Interviewer: How does a nanobody grip a surface that mixes exposed strand backbone, greasy side chains and charges of both signs? Here that surface belongs to archease from Candidatus Altarchaeota, possibly just one domain of it.

Target: MAYEFLDHTADLKFRASGKDFEEALAEAARALTEAIAGDSKIEAKILKEFTVTIHKPEILVHDFLQELVYMFSADHLLFADFDLELKESMGYRLTAKVKGEKYDPKRHKLKAEVKAVTYHELKAEESNDVFLIEVICDT

Starting nanobody: QVQLQESGGGLVQPGGSLRLSCAASGSISSVRELGWYRQAPGKQREPVAISDFEDDTAYAEPVKGRFTISRDNAQNKVYLQMNSLKPEDTAVYYCWLNRRGPGGESWGQGTQVTVSS

Co-folded model of the target and the binder:
């Protein structure tokens, strides 16, 4: 008789959609936030503004969401308000104004630790009159 | 911060060619995207040609088939070969690159291209 240890990975996968890419991006940010902090109430006190300029839509999704992950890990910021402006030309320029607050363990109950947004099975495409985003994160 | 310096601009007749060069002060091999923008008098700065980290390229519609972007990662240089130039190509041309994350954009000072008979 034999036994073996199998590798396992704690992954998080979510799907977000909107009438267009901009709305789908905002829904993806909300999905990521819920994955991290569940239904914790996050107050929109601190504004962060940044831009992402990328010509491939899936790479734009990655870099946008990864910035949110980075600000949580580095600055301990959680966001609840996502004001996005997406300009399209031969590529994309996203201006993100995101509002939130510092993580407070007395008020915020973390649901999962998101370590990174991956490129694995990353999708950002228009399908049947909606824009669809699918993301896998390492936890 | 990476510094970018363009060269190769000038005055050229319609139908002529120019080759723009951009020297980067640091490595360009790991940037997300790099390329060329232009700004004509009274207009907004607009993308012209982009090359990404997977060597995929994109071109603005008015320049397709006439302009070719290329790069030399070993020498940290970006090039724009401009053929069949037209008066509407008259603009200041800017080298640009974008590294991963916010604040990763760098811009050159620009080089003037004037297409006039």
């Amino acid at each position: 008789m034999a036994y073996e240890f199998l590798d396992h990975t704690a992954d998080l996968k979510f799907r977000a959609s909107g009438k267009d890419f901009e709305e789908a991006l905002a829904e993806a940010a909300r999905a990521l936030t819920e994955a991290i902090a569940g239904d914790s109430k996050i107050e929109a006190k601190i504004l962060k503004e940044f831009t992402v300029t990328i010509h491939k839509p899936e790479i734009l999704v990655h870099d946008f969401l990864q910035e949110l992950v980075y600000m949580f890990s580095a600055d301990h910021l959680l966001f609840a308000d996502f004001d996005l402006e997406l300009k399209e030309s031969m590529g994309y320029r996203l201006t993100a104004k995101v509002k939130g607050e510092k993580y407070d363990p007395k008020r915020h109950k973390l649901k999962a630790e998101v370590k990174a947004v991956t490129y694995h099975e990353l999708k950002a495409e228009e399908s049947n009159d909606v824009f669809l985003i699918e993301v896998i994160c390492d936890t | 911060q990476v510094q970018l310096q363009e060269s190769g601009g000038g005055l050229v007749q319609p139908g002529g060619s120019l080759r723009l060069s951009c020297a980067a002060s640091g490595s360009i091999s790991s940037v997300r995207e790099l390329g060329w923008y232009r700004q004509a008098p009274g207009k907004q700065r607009e993308p012209v040609a982009i090359s990404d980290f997977e060597d995929d390229t994109a071109y603005a519609e008015p320049v397709k088939g006439r302009f070719t972007i290329s790069r030399d990662n070993a020498q940290n240089k970006v090039y724009l070969q401009m053929n069949s130039l037209k008066p509407e190509d008259t603009a200041v041309y800017y080298c640009w690159l974008n590294r991963r994350g916010p604040g990763g954009e760098s811009w050159g000072q620009g080089t003037q291209v004037t297409v006039s008979s």

Designer: Every structure and binding outcome here comes from computation, not measurement. Numbering is sequential along each chain, with no antibody scheme. Substitutions are always in the nanobody, and the parent sequence is the best design so far.

Interviewer: Take Ser30Asn + Asp55Gly + Ala58Ile + Asn98Arg. Ser30 and Asp55 make no lasting contact, Ala58 grazes target His55 and Met90, and Asn98 hydrogen-bonds to target Thr53's backbone. Is this mutant predicted to bind less well than the parent?

Designer: No, comparable binding is predicted, so the parent stays. Ile58 rests against target His55 and Met90, while Arg98 trades the hydrogen bond for contact with target Val52 and Ile54. Gains and losses may cancel.

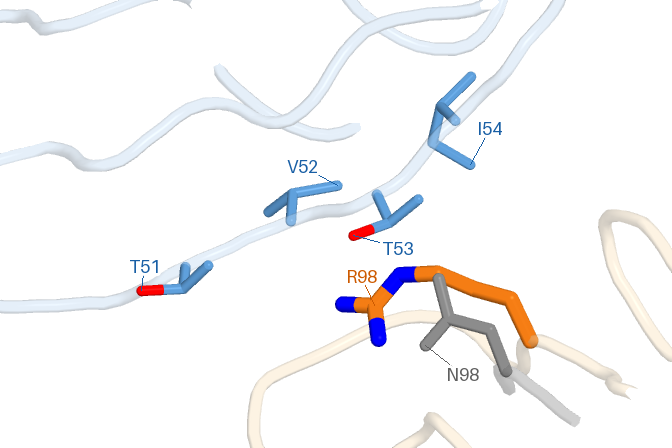
Asn98Arg beside target Thr51 to Ile54, with the old side chain gray, the new one orange and target residues blue. In every panel, a dashed line is a polar contact in that particular model; the description keeps to bonds found in a majority of the models.

Interviewer: In Glu33Arg + Ile50Thr + Asp52Gln + Tyr59Phe, Glu33 hydrogen-bonds to target His55, Asp52 pairs with target Lys56, and Ile50 and, faintly, Tyr59 touch target Met90. Is complex formation favoured?

Designer: Strongly disfavoured, in the prediction, and no reliable arrangement emerges. Removing two acids and adding a positive charge near target Lys56 is a plausible cause.

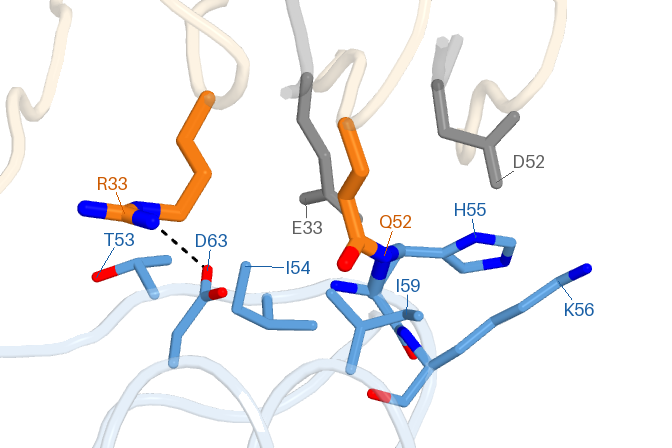
Glu33Arg and Asp52Gln near target His55 and Lys56.

Interviewer: What is expected of Arg32His + Glu54Tyr + Ala58Pro + Tyr59Asn? Arg32 bonds to target Asp63 and Tyr119, Glu54 pairs with target Lys56, and Ala58 and Tyr59 skim target Met90.

Designer: Predicted binding is much impaired, and the placement is uncertain. Histidine may not reach arginine's partners, and proline may distort the backbone, but these effects cannot be separated.

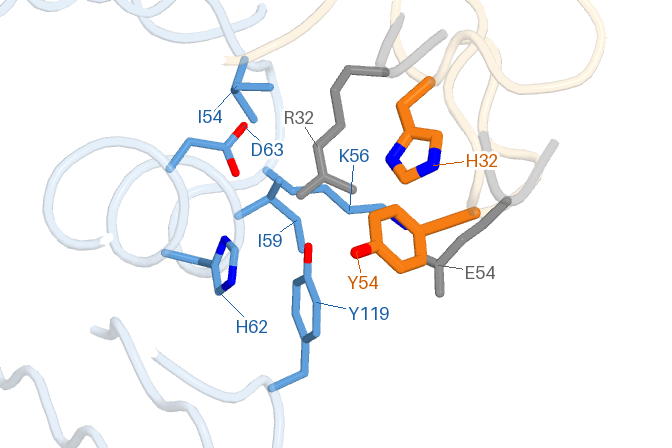
Arg32His and Glu54Tyr, overlaid on the parent's pose, near target Lys56, Asp63 and Tyr119.

Interviewer: Asn98Phe alone replaces the CDR3 residue bonded to target Thr53's backbone. Is weaker binding predicted?

Designer: No, better binding is predicted, and this becomes the parent. The ring lies along the target strand from Thr51 to Ile54, and the nanobody's Arg100 gains a salt bridge to target Asp63. Covering that strand probably outweighs the lost hydrogen bond.

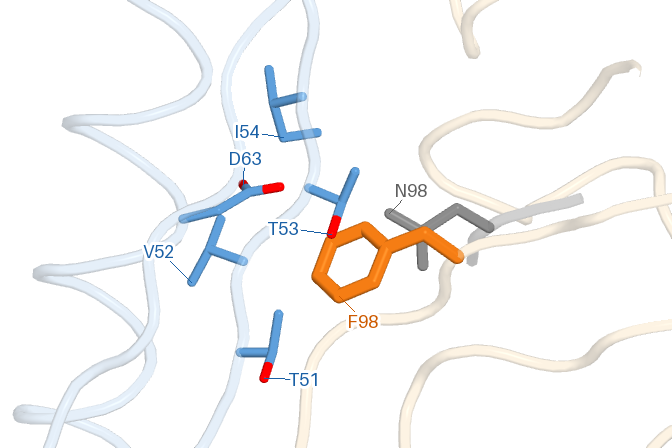
Asn98Phe with target Thr51 to Ile54 and Asp63.

Interviewer: Gly103 has no stable contact with the target. Does Gly103Asn favour the complex or disfavour it?

Designer: Neither; predicted formation is essentially unaffected. The asparagine finds no partner either, and the parent is kept.

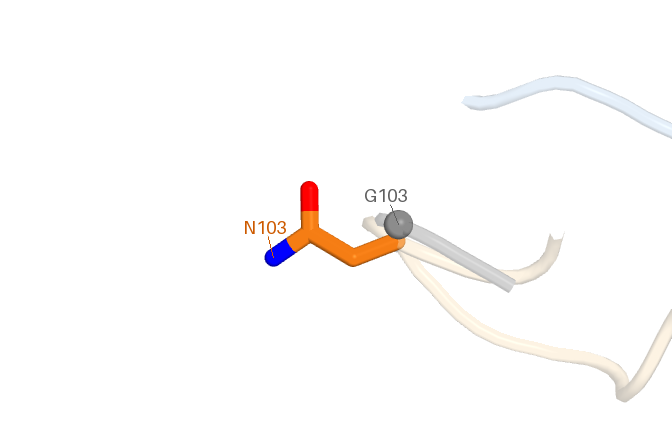
Gly103Asn, with no target residue near enough to draw.

Interviewer: Give the outlook for Glu33Ile + Leu34Val + Phe98Gln + Arg100Phe. Glu33 holds target His55, Leu34 has no steady partner, Phe98 covers the strand, and Arg100 pairs with target Asp63.

Designer: Binding is expected to be far poorer. Ile33 keeps contact only with target Ile54, and Gln98 regains the backbone bond but covers less strand. Phe100 meets target Asp63, Gln66 and Glu67 without complementing the acids. Several losses probably add up.

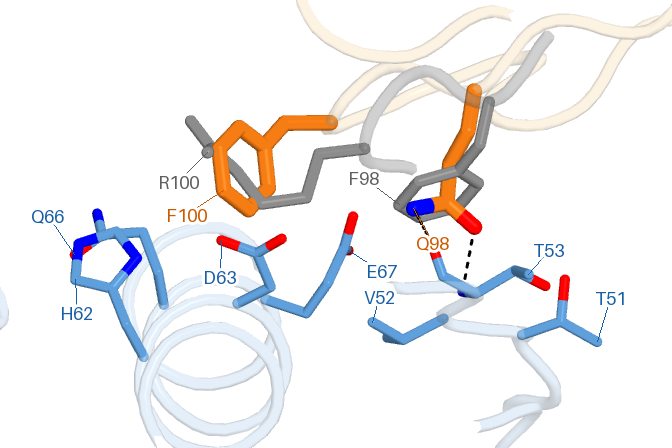
Phe98Gln and Arg100Phe near target Thr53, Asp63 and Glu67.

Interviewer: Consider Asp56Ala + Ala58Leu + Tyr59Arg in CDR2. Asp56 pairs with target Lys56, Ala58 touches target His55 and Met90, and Tyr59 brushes that methionine. Is this mutant expected to bind less well?

Designer: Yes, much weaker binding is predicted, with no trustworthy pose. Losing an acid and adding a base may suit the target's lysine-bearing loop badly.

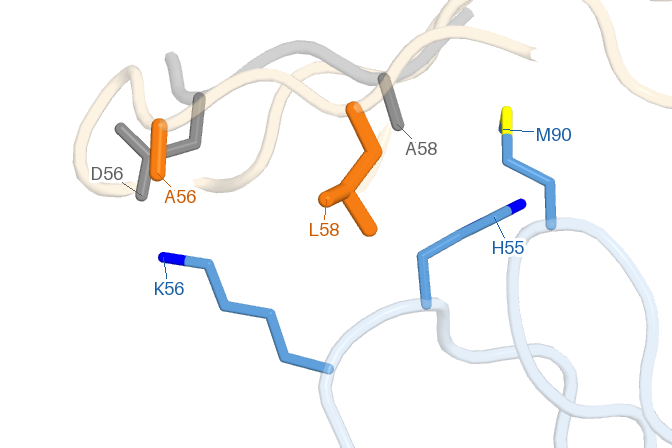
Ala58Leu and Asp56Ala beside target His55, Lys56 and Met90.

Interviewer: Gly101 only skims target Glu67. Is the complex favoured by Gly101Lys?

Designer: It is predicted to be disfavoured, although the lysine forms a salt bridge with target Glu67 and leans on Tyr70. The contacts don't explain the decline.

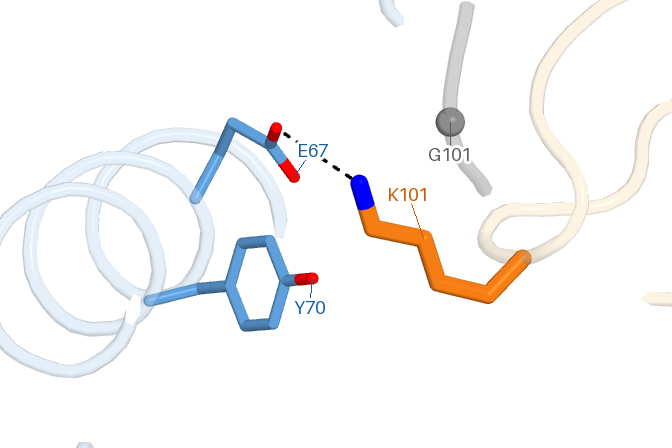
Gly101Lys near target Glu67 and Tyr70, with the old binder overlaid on the new pose.

Interviewer: What is the expected outcome of Arg100Leu, where the arginine touches and pairs with target Asp63?

Designer: Modelled binding is impaired. Leucine still touches the aspartate but cannot form the salt bridge, which appears to matter in this parent.

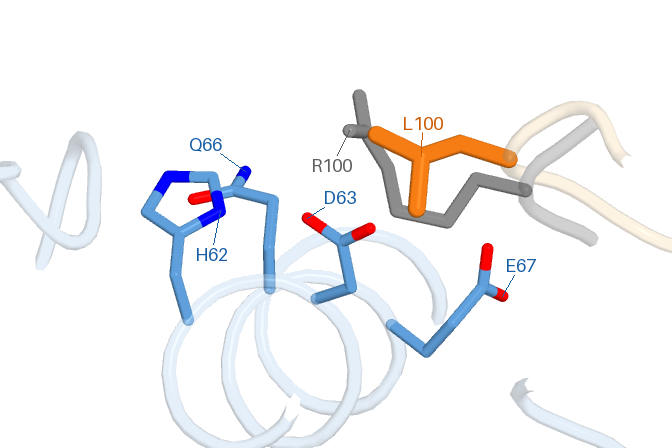
Arg100Leu near target His62, Asp63, Gln66 and Glu67.

Interviewer: Arg32, in CDR1, makes a salt bridge to target Asp63 and a hydrogen bond to target Tyr119. Would Arg32Leu be expected to bind less well?

Designer: Yes, far weaker binding is predicted. Leucine nestles against target Ile54, Ile59 and Asp63 but loses both polar links. Nonpolar contact seems a poor replacement for them.

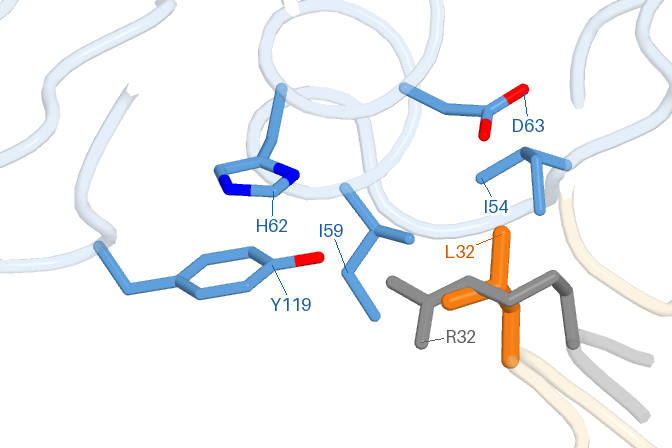
Arg32Leu among target Ile54, Ile59, Asp63 and Tyr119.

Interviewer: In Glu33Asp + Asp52Glu + Phe53Tyr, the original acids engage target His55 and Lys56, and Phe53 contacts target Ile59 and Tyr119. Is association favoured or disfavoured?

Designer: Heavily disfavoured, by prediction, with no dependable pose. Charge is preserved, so side-chain reach or the added hydroxyl may be responsible.

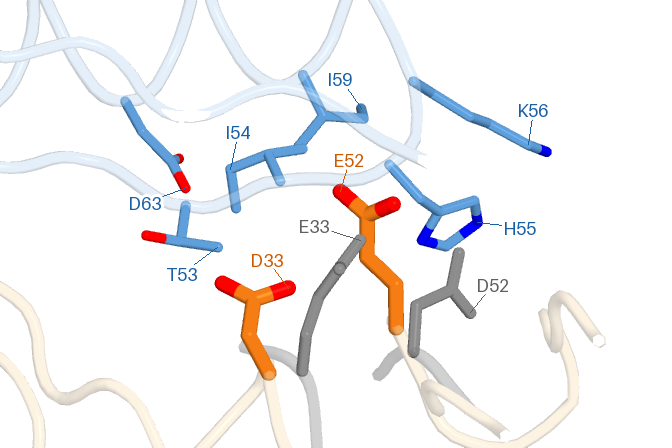
Glu33Asp and Asp52Glu near target Ile54, His55 and Lys56.

Interviewer: Give the expected result of Ser29Phe + Ala58Ile + Gly101Lys + Gly103Asn. Ser29 and Gly103 lack steady partners, Ala58 touches target His55 and Met90, and Gly101 grazes target Glu67.

Designer: Predicted binding improves, making this the parent. Phe29 stays clear of the target, Ile58 keeps alanine's partners, and Lys101 reaches target Glu67 and Tyr70. Asn103 now touches target Phe50 and hydrogen-bonds to Thr51, while the nanobody's Arg100 loses its salt bridge. Neither Lys101 nor Asn103 helps alone, so the loop may settle differently in this combination, but no one substitution earns the credit.

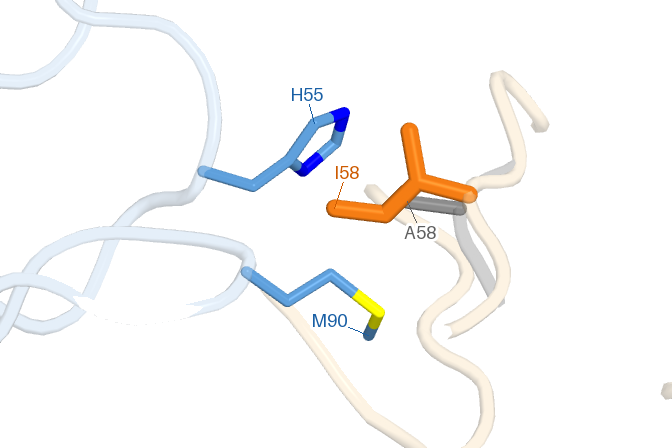
Ala58Ile beside target His55 and Met90.

Interviewer: With Glu33Gln + Ile50Leu + Asp56Ser + Tyr59Gly, Glu33 and Asp56 bond to target His55, Asp56 also pairs with target Lys56, and Ile50 and, marginally, Tyr59 meet target Met90. Is weaker binding predicted for this mutant?

Designer: Yes, far weaker binding is predicted, and the model finds no convincing placement. Neutralising two acids at this loop is a likely contributor.

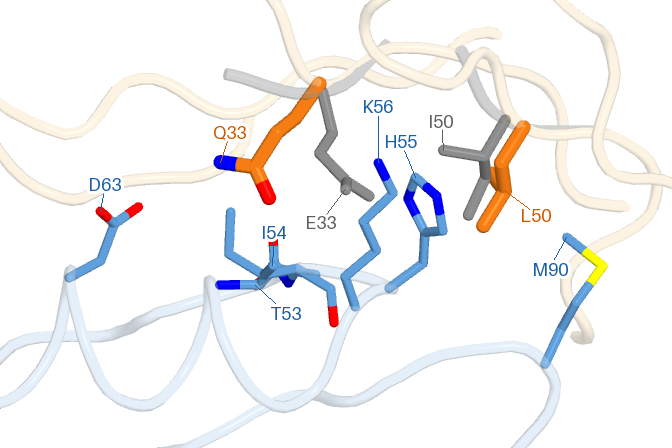
Glu33Gln and Ile50Leu, overlaid on the parent's pose, near target His55, Lys56 and Met90.

Interviewer: Is the complex favoured by Ile28Leu + Glu54Leu + Arg100Leu? Ile28 has no steady contact, Glu54 now just grazes target Lys56, and Arg100 simply rests against target Asp63.

Designer: Favoured, the prediction says, and this becomes the parent. Leu100 still touches target Asp63, while the other new leucines make no lasting contact. Arg100's bridge is already gone, which may make it cheaper to replace. The contacts don't explain the gain; the nanobody's Asp52 even loses its bridge to target Lys56.

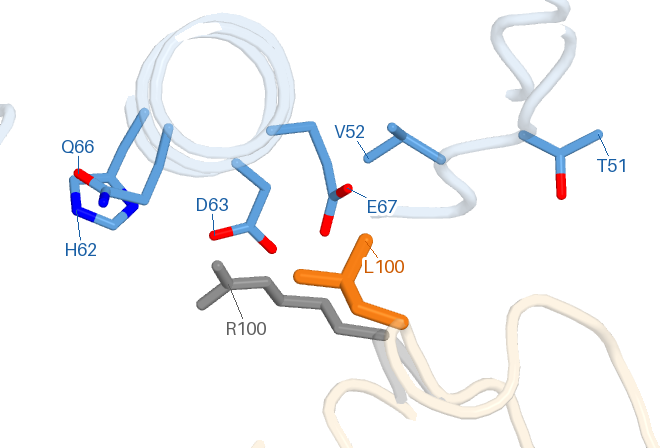
Arg100Leu near target His62, Asp63 and Glu67.

Interviewer: What is expected of Ile50Leu + Asp56Tyr + Phe98Leu + Leu100Glu? Ile50 touches target Met90, Asp56 engages target His55 and Lys56, Phe98 covers the strand, and Leu100 meets target Asp63.

Designer: Binding is expected to be severely impaired, with no credible pose. Glu100 may repel the target's aspartate, and losing the ring and Asp56 could compound that.

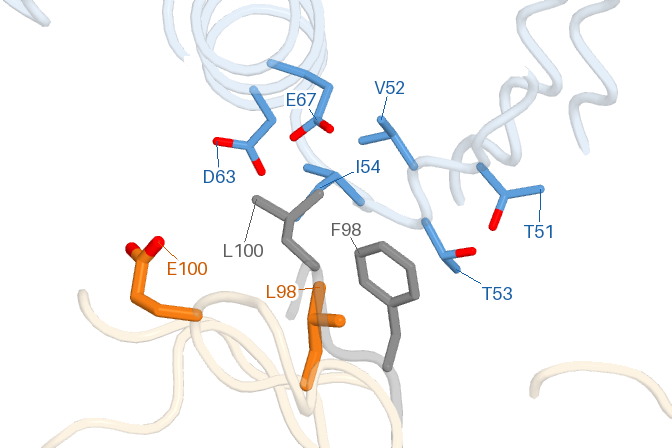
Phe98Leu and Leu100Glu near target Thr51 to Ile54, Asp63 and Glu67.

Interviewer: Which design is best overall?

Designer: The one carrying Ile28Leu + Ser29Phe + Glu54Leu + Ala58Ile + Asn98Phe + Arg100Leu + Gly101Lys + Gly103Asn. It is predicted to bind far better than the start, with a confidently modelled interface.

Final nanobody: QVQLQESGGGLVQPGGSLRLSCAASGSLFSVRELGWYRQAPGKQREPVAISDFLDDTIYAEPVKGRFTISRDNAQNKVYLQMNSLKPEDTAVYYCWLFRLKPNGESWGQGTQVTVSS

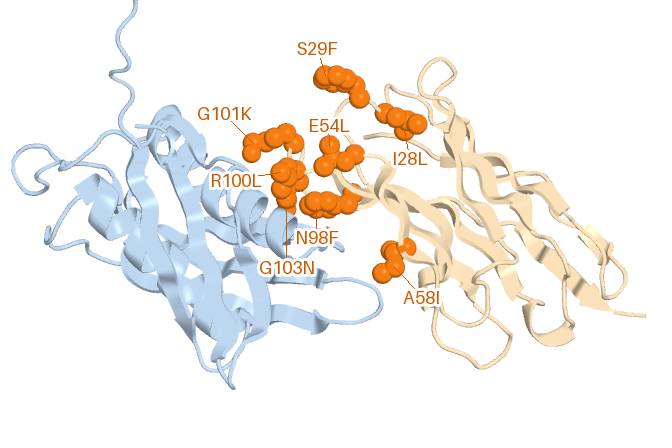
The final complex, with the target pale blue, the binder pale orange and side chains differing from the start as orange spheres.

Interviewer: What does this target want from a binder?

Designer: The predictions favour an aromatic ring at nanobody position 98, over the target strand from Thr51 to Ile54, and arginine at 32 for target Asp63 and Tyr119. Single substitutions support both. They also favour keeping Glu33, Asp52 and Asp56 around target His55 and Lys56, though that evidence comes from combined changes.

Nonpolar Pro47, Ile50 and Ile58 cover target Met90, Trp96 meets target Thr53, and Glu105 links to target Thr53 and Arg93. Lys101 and Asn103, facing target Glu67 and Thr51, are favoured only in combination, and Leu100 only where arginine's bridge has already gone.

The predictions argue against stripping or resizing the acids at the His55 loop, adding positive charge beside target Lys56, and probably placing an acid against target Asp63.